# Mutating a nanobody against a bacterial haloacid dehalogenase

Target, a bacterial haloacid dehalogenase (possibly one domain of the protein): MNFLYDIGRVLLDFDFESSLSRLLPADCVNPRARLERLLERKDDFEAGKIEADAYIEWALGVMGSGASADQFRDAWRSIFTPNEPMWECVRELSAKGHRLILFSNINSIHCPWIFEKYPEFSLFDGAVLSYEVGTIKPQAEIYKHAFDAHRLDPGSTLYIDDLPENIAAGRAHGLHCWQYDLRDHESFEHWLGNFDL

Starting binder, a 121-residue nanobody (VHH): EVQLVESGGGTVQPGGSLRLSCEVSGTFLFIKTMGWDRQAPGKQRELVATITVNGDTNYADSVKGRFAISRDKDKNTVYLEMNNLKPEDTAVYYCDVNYIESLTGKRIRSWGQGTQVTVSS

Structure prediction before any mutation:
Amino acid sequence: MNFLYDIGRVLLDFDFESSLSRLLPADCVNPRARLERLLERKDDFEAGKIEADAYIEWALGVMGSGASADQFRDAWRSIFTPNEPMWECVRELSAKGHRLILFSNINSIHCPWIFEKYPEFSLFDGAVLSYEVGTIKPQAEIYKHAFDAHRLDPGSTLYIDDLPENIAAGRAHGLHCWQYDLRDHESFEHWLGNFDL
Amino acid sequence: EVQLVESGGGTVQPGGSLRLSCEVSGTFLFIKTMGWDRQAPGKQRELVATITVNGDTNYADSVKGRFAISRDKDKNTVYLEMNNLKPEDTAVYYCDVNYIESLTGKRIRSWGQGTQVTVSS
Repeated sequence: MNFLYDIGRVLLDFDFESSLSRLLPADCVNPRARLERLLERKDDFEAGKIEADAYIEWALGVMGSGASADQFRDAWRSIFTPNEPMWECVRELSAKGHRLILFSNINSIHCPWIFEKYPEFSLFDGAVLSYEVGTIKPQAEIYKHAFDAHRLDPGSTLYIDDLPENIAAGRAHGLHCWQYDLRDHESFEHWLGNFDL
Repeated sequence: EVQLVESGGGTVQPGGSLRLSCEVSGTFLFIKTMGWDRQAPGKQRELVATITVNGDTNYADSVKGRFAISRDKDKNTVYLEMNNLKPEDTAVYYCDVNYIESLTGKRIRSWGQGTQVTVSS
């Protein structure tokens, strides 16, 4: 079988707030709201429309931070925790010869870092990464790109993602979709058991 | 694109040892496996040894116990320690890399130009 795997909240959990909050000025009134403004350019950054250094400069400005670019990079990178139950599943699927393709909205700072830090990504047979393709999920273009680049038949491809809008788009393209919840890995395993794997 | 630079080949007497080295450079998303193939005159290319990024190894039966594959995690370099060499080990040895290509995300398998190993009296 072919698998399309999201990264965020499927393979890696993340918490950018706890890591980045240390870079805020001591007198910041509403740290959470300040950090949430970083999402204003998330889609463009994940679509590869903003260079990493330009995003960092903008983000430090929004935060009102006196931190260096290197301090921001370190904090931005230090947000991830592996989802071990799913990595065990990935190891089993790989050992059985299933074809595993990453399918992720991700930025040019995170992607090289996580491949360096987590060697288990080498179990994957390919990748569709939004910042390289130039479009993001749930836009139809990135789904069509995934099918063409990796010669995927949607009717024989399973898709795991945590976001309902991404799952809705996947179903519209004929994928067998599961909306993943980190707190309920067991339901995913039950769903996966309905396929002859 | 990746570049593969092999070294360490040469001529040795039976029972001797050689160490092959291959440095992988260029742009890629991540490496899946590194390894060595060989091709003797008039024979098909055969897999000799592989190593995963996690350190798992696999060997052809004909070299088990005599050859050892290892890698330098920091330099994307793979080594083949060849001990107790036999005339039947005479071949061109090719570095063999499976990786995921930058910008396309496609799985690519690349071989080096090869290095000659000759085991003769």

Residues are numbered sequentially along each chain, without an antibody numbering scheme. All structures and binding outcomes here were computed, and none was measured.

The site on the target ran from helical residues Phe115 and Pro119 to Leu123, through a loop carrying Phe124 and Asp125, into a strand containing Gly126, Ala127 and Leu129. Helical Glu132, Ala149 and His150 lay alongside. The starting nanobody met this surface with Leu29, Phe30 and Lys32 from CDR1, Val53 from CDR2, and Ile100, Leu103, Gly105, Lys106 and Arg107 from CDR3.

In each round, mutations were made on the template, meaning the best design up to that point, and the variant was compared with it.

## Round 1: p.Gly105Asp

The mutation p.Gly105Asp in CDR3 was predicted to be strongly deleterious. The binder's Gly105 had formed a backbone-to-backbone hydrogen bond with target Ala127, whereas the aspartate variant could not be placed on the target with confidence. Such a bond brings two main chains close together, so a side chain here may have been hard to accommodate. The starting design remained the template.

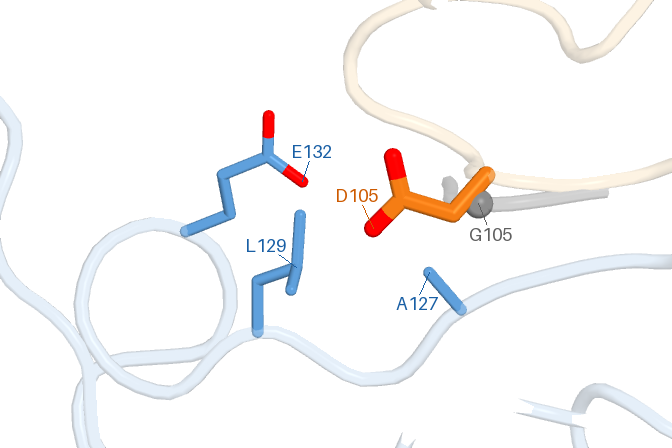
The p.Gly105Asp site near target Ala127, Leu129 and Glu132, with the old residue in gray, the new side chain in orange and target residues in blue. The close-ups each come from a single predicted structure, whose polar contacts are dashed; the description keeps to bonds found in a majority of the models.

## Round 2: p.Leu29Met

With p.Leu29Met in CDR1, predicted affinity fell. Methionine rested against target Phe115 and Leu129 just as leucine had, so the contacts alone did not explain the loss. Possibly the flexible, unbranched chain fitted this hydrophobic patch less snugly. The binder kept Leu29.

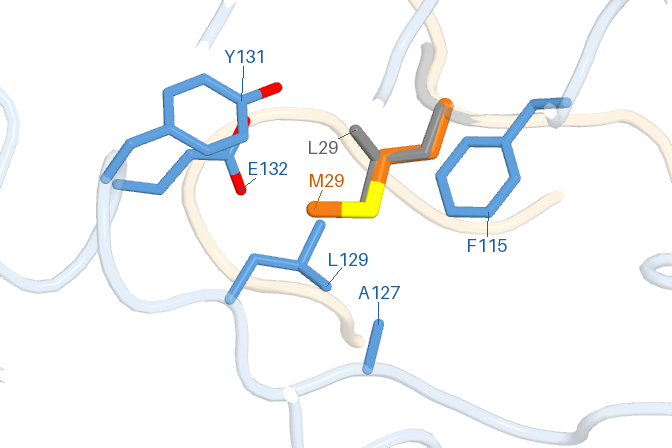
The p.Leu29Met mutation beside target Phe115 and Leu129.

## Round 3: p.Ile100Tyr

The modelled interaction got much weaker with p.Ile100Tyr in CDR3. The binder's Ile100 had lain against target Asp125 and Gly126, where the loop entered the strand. With tyrosine, no reliable binding pose emerged. A large aromatic ring probably needed more room than was available so near the target's backbone, and the mutation was dropped.

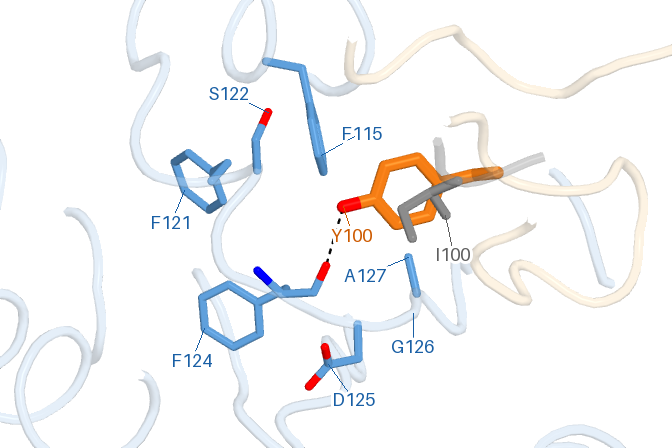
The p.Ile100Tyr mutation near target Phe124, Asp125, Gly126 and Ala127.

## Round 4: p.Ile100Val and p.Leu103Gly

Together, the CDR3 mutations p.Ile100Val and p.Leu103Gly were predicted to be beneficial. The binder's Val100 still touched target Gly126 but no longer reached Asp125. Its Gly103 gave up leucine's packing against target Glu132 while keeping the backbone hydrogen bond to that residue.

Both mutations removed nonpolar bulk beside an acidic group, which may have let the loop settle more comfortably or left the carboxylates better hydrated. Neither was tested alone, so the gain belonged to the pair. This variant became the template.

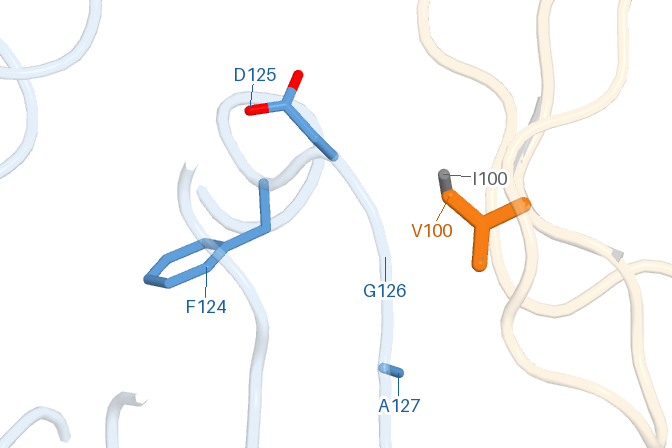
The p.Ile100Val mutation near target Asp125 and Gly126.

## Round 5: p.Asn98Asp

Predicted affinity rose with p.Asn98Asp in CDR3. Neither asparagine nor aspartate made a persistent contact with the target, leaving the gain without a direct explanation. The added negative charge might have helped to organize the binder's own loops, though that was only conjecture. Asp98 was carried forward in the new template.

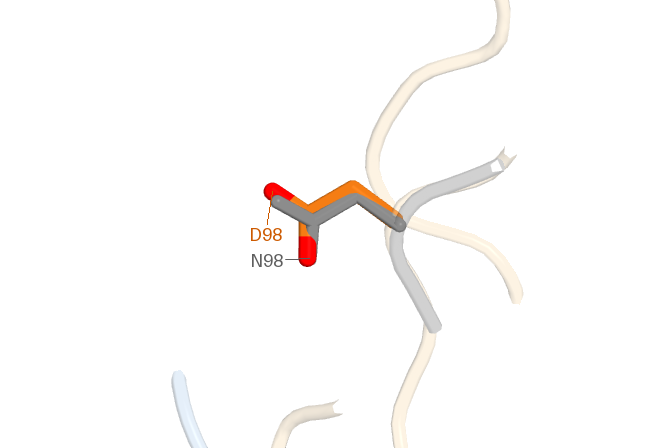
The p.Asn98Asp mutation, with no target residue near enough to be drawn.

## Round 6: p.Phe30Asp

Introducing p.Phe30Asp into CDR1 made the modelled interaction far weaker. The binder's Phe30 had nestled among target Phe115, Phe121, Ser122 and Phe124, a largely aromatic cluster. The aspartate variant had no dependable pose. Burying a carboxylate among such rings costs hydration without supplying a countercharge, and the loss of ring packing likely added to the penalty. The template was unchanged.

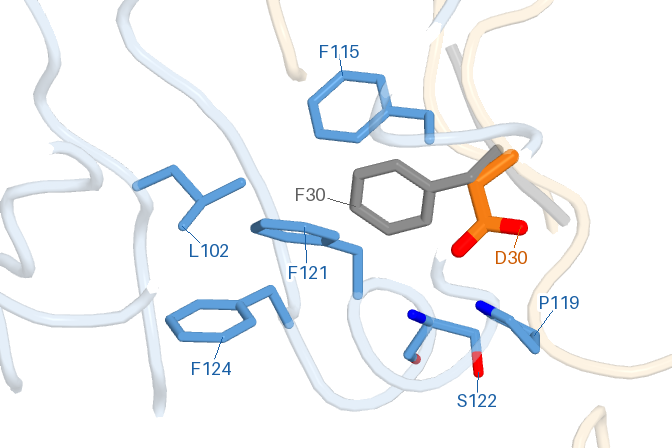
The p.Phe30Asp variant laid onto the template's pose, near target Phe115, Phe121, Ser122 and Phe124.

## Round 7: p.Ser102Gln

The CDR3 mutation p.Ser102Gln was predicted to be neutral. The binder's serine only grazed target Glu132, and the longer glutamine did no more. This suggested a peripheral position where either polar side chain could remain mostly in solvent. Serine stayed in the template.

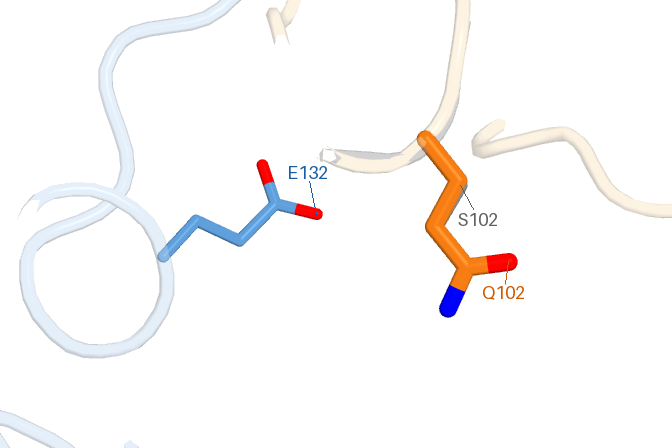
The p.Ser102Gln mutation beside target Glu132.

## Round 8: p.Phe30Glu

Predicted affinity dropped sharply with p.Phe30Glu. In place of the CDR1 ring's contacts with target Phe115, Phe121, Ser122 and Phe124, there was no convincing arrangement of the complex. Glutamate reaches one methylene further than aspartate but carries the same charge, and the extra length apparently could not stand in for a hydrophobic ring. The binder retained Phe30.

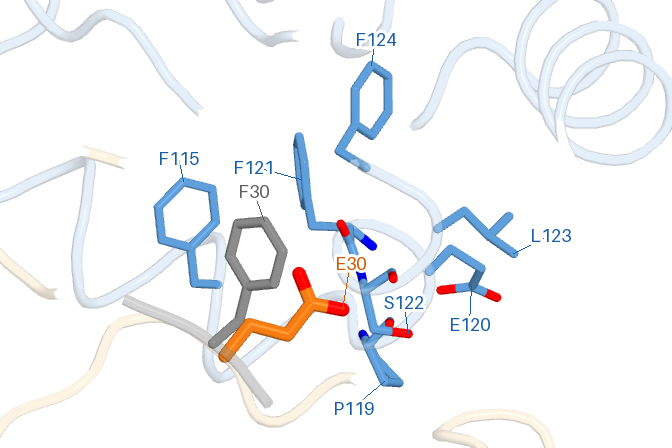
The p.Phe30Glu variant superimposed on the template's pose, near target Phe115, Phe121, Ser122 and Phe124.

## Round 9: p.Val53Thr and p.Lys106Asp

Combining p.Val53Thr in CDR2 with p.Lys106Asp in CDR3 was predicted to be highly deleterious. The binder's Val53 had leaned on target Ser122, whereas Thr53 leaned on Pro119. Its Lys106 had packed against target Ala149, while the shorter Asp106 only brushed Ala149 and His150.

Threonine swapped a methyl group for a hydroxyl, and aspartate both removed lysine's long aliphatic stem and reversed the charge facing an acidic site. Either could have caused the loss, and neither was kept.

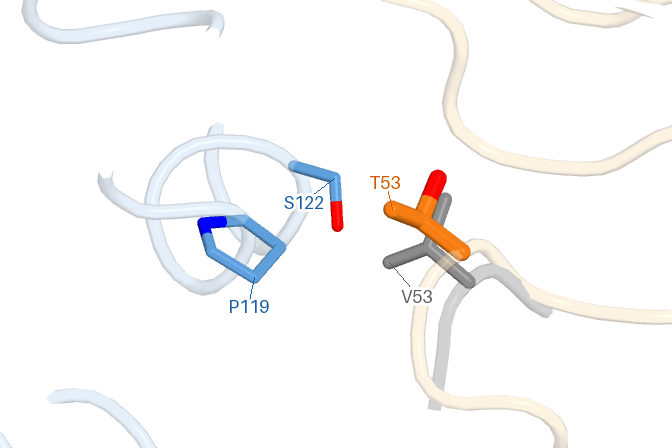
The p.Val53Thr mutation near target Pro119 and Ser122.

## Round 10: p.Gly105Arg

With p.Gly105Arg, the modelled interaction got considerably weaker. Locally, the binder's arginine looked attractive: it preserved the backbone bond to target Ala127, packed against Ala127 and Leu129, and formed a salt bridge with Glu132. Elsewhere, binder Lys32 gained a hydrogen bond to the backbone of target Leu123, and binder Val100 reached target Asp125.

However, the binder's Leu29, Phe30 and Val53 lost their respective contacts with target Leu129, Phe124 and Ser122. Making room for the side chain seemed to have shifted the nanobody at the expense of its hydrophobic packing. Since both charges had now fared poorly here, size was the likelier common problem. The template kept glycine.

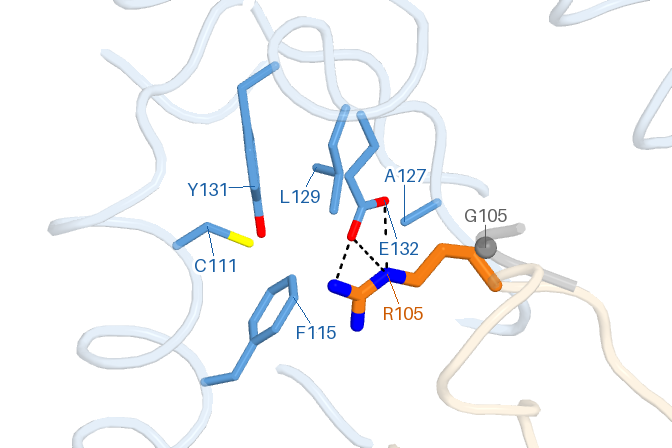
The p.Gly105Arg mutation among target Phe115, Ala127, Leu129 and Glu132.

## Round 11: p.Arg107Tyr

The mutation p.Arg107Tyr in CDR3 lowered predicted affinity. In the template, the binder's Arg107 both packed against target Asp125 and formed a salt bridge with it. Tyrosine made only glancing contact and had no positive charge to offer. Loss of the ion pair was the most plausible cause, and arginine was retained.

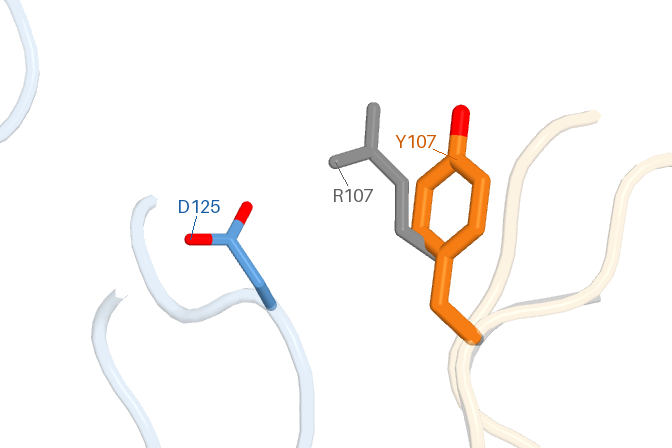
The p.Arg107Tyr mutation beside target Asp125.

## Round 12: p.Leu29Ile and p.Gly105Gln

The pairing of p.Leu29Ile with p.Gly105Gln brought a large fall in predicted affinity. The binder's Ile29 still met target Phe115 but lost Leu129. Its Gln105 kept the backbone bond to target Ala127, packed on Ala127 and Leu129, and hydrogen-bonded to Glu132 and to the backbone of Val128 and Leu129. Binder Lys32 again picked up the backbone of target Leu123, while binder Gly103 lost its bond to target Glu132.

The two mutations could not be separated. Still, the pattern resembled the arginine variant: a side chain at binder position 105 occupied target Leu129 as position 29 let go of it, suggesting competition for the same space. The template stood.

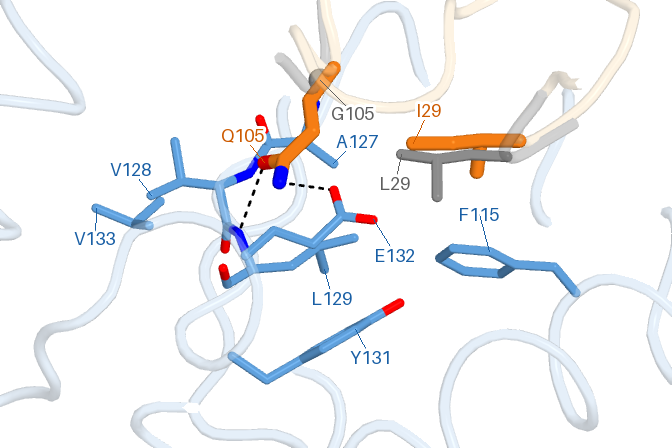
The p.Leu29Ile and p.Gly105Gln mutations around target Phe115, Ala127, Val128, Leu129 and Glu132.

## Round 13: p.Leu29Phe

The mutation p.Leu29Phe was predicted to be severely deleterious. The binder's leucine had bridged target Phe115 and Leu129, but with phenylalanine the complex could not be modelled confidently. The rigid ring may have been too large. Taken with the methionine result, this implied that shape mattered here as well as hydrophobicity. Leucine stayed.

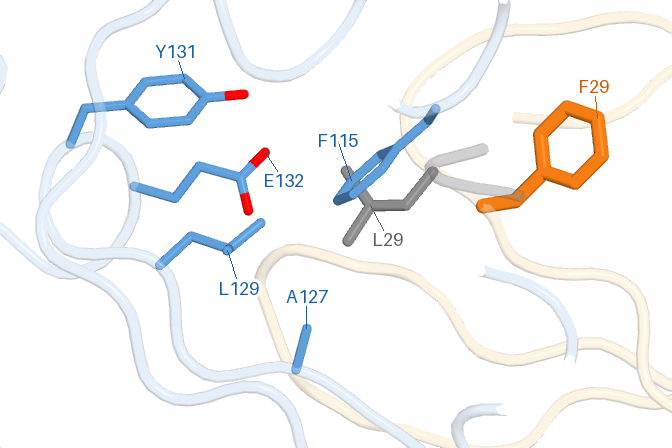
The p.Leu29Phe mutation near target Phe115, Leu129 and Tyr131.

## Round 14: p.Asn54Leu

The modelled interaction got stronger with p.Asn54Leu in CDR2. The binder's Asn54 had scarcely reached target Leu123, whereas leucine packed against both Pro119 and Leu123. A proline ring and a leucine side chain offer nonpolar surface that an amide complements poorly, so the gain probably came from covering this patch at the edge of the site. The variant became the template.

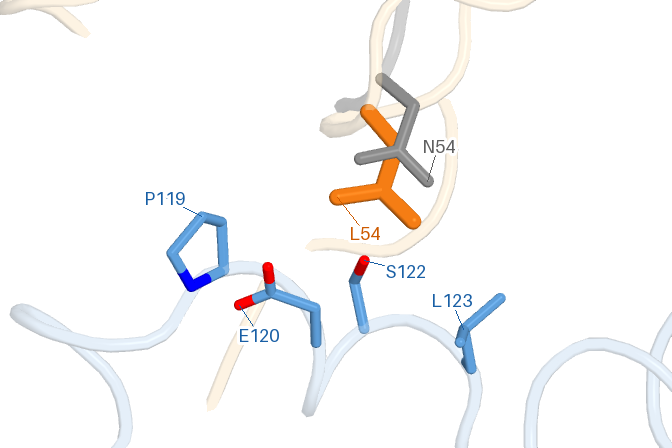
The p.Asn54Leu mutation beside target Pro119 and Leu123.

## Round 15: p.Phe30Asn and p.Gly103Leu

Predicted affinity fell steeply when p.Phe30Asn was combined with p.Gly103Leu. The binder's Asn30 still touched target Phe115 and Ser122 and hydrogen-bonded to the backbone of Phe121, but lost the packing against Phe121 and Phe124. The restored binder Leu103 was barely in contact with target Glu132, and the backbone hydrogen bond was gone.

Losing the ring was a plausible cause, given the earlier results at position 30, although the share of each mutation was unknown. Leucine had supported the Glu132 bond in the starting design, so it was not inherently incompatible with it. Both mutations were discarded.

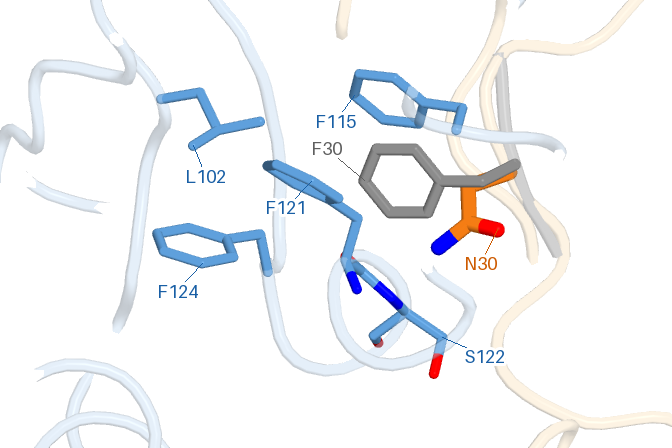
The p.Phe30Asn mutation among target Phe115, Phe121, Ser122 and Phe124.

## Round 16: p.Phe30Asp

Repeated on the template carrying Leu54, p.Phe30Asp was again predicted to be strongly deleterious. The binder's Phe30 had still been seated against target Phe115, Phe121, Ser122 and Phe124, and aspartate once more left the pose uncertain. The added CDR2 packing apparently could not compensate, and the template was retained.

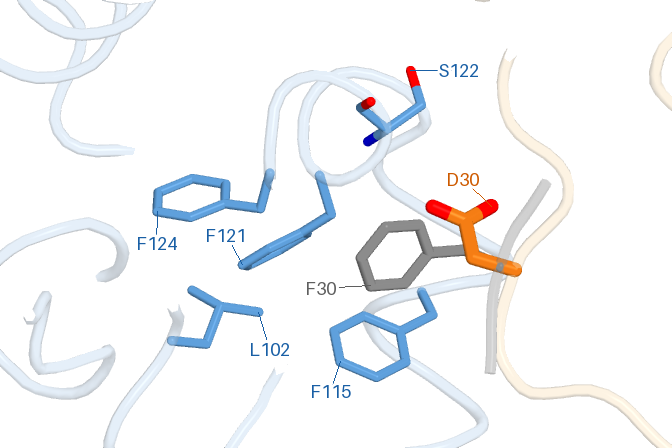
The p.Phe30Asp variant overlaid on the template's pose, near target Leu102, Phe115, Phe121, Ser122 and Phe124.

## The resulting design

The best design was the template from round 14: EVQLVESGGGTVQPGGSLRLSCEVSGTFLFIKTMGWDRQAPGKQRELVATITVLGDTNYADSVKGRFAISRDKDKNTVYLEMNNLKPEDTAVYYCDVDYVESGTGKRIRSWGQGTQVTVSS

It carried p.Asn54Leu, p.Asn98Asp, p.Ile100Val and p.Leu103Gly. Its predicted binding was far better than that of the starting nanobody, and its interface was modelled with confidence.

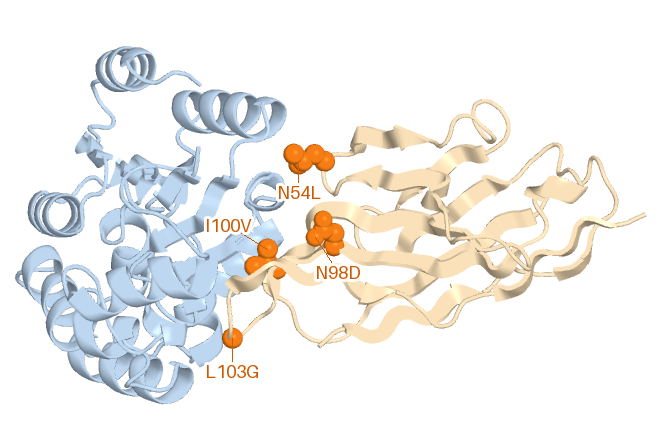
The whole final complex, with the target in pale blue, the binder in pale orange and side chains that differ from the start as orange spheres.

## What this target wants from a binder

The predictions favored a closely fitted hydrophobic core, with binder Phe30 among target Phe115, Phe121, Ser122 and Phe124, and binder Leu29 across target Phe115 and Leu129. They also favored extending that surface with binder Leu54 on target Pro119 and Leu123, next to the retained Val53.

At target Asp125, the preferred designs presented positive charge through binder Arg107 and Lys32. The latter, never mutated, also bonded to the backbone of target Ser122 and Phe124. Along the strand and beside it, the models favored small residues: binder Gly105 bonded to target Ala127 and, as a pair, binder Val100 on target Gly126 with binder Gly103 bonded to target Glu132. Binder Asp98 was preferred for reasons the contacts did not reveal, Lys106 remained against target Ala149, and position 102 tolerated serine or glutamine.

In the binder, the predictions argued against acidic residues at position 30, methionine or phenylalanine at 29, tyrosine at 100 or 107, and Thr53 combined with Asp106. Every variant with a side chain at 105 also fared much worse, even when it added a salt bridge or hydrogen bonds. On this surface, the models favored new contacts that left the existing hydrophobic packing in place.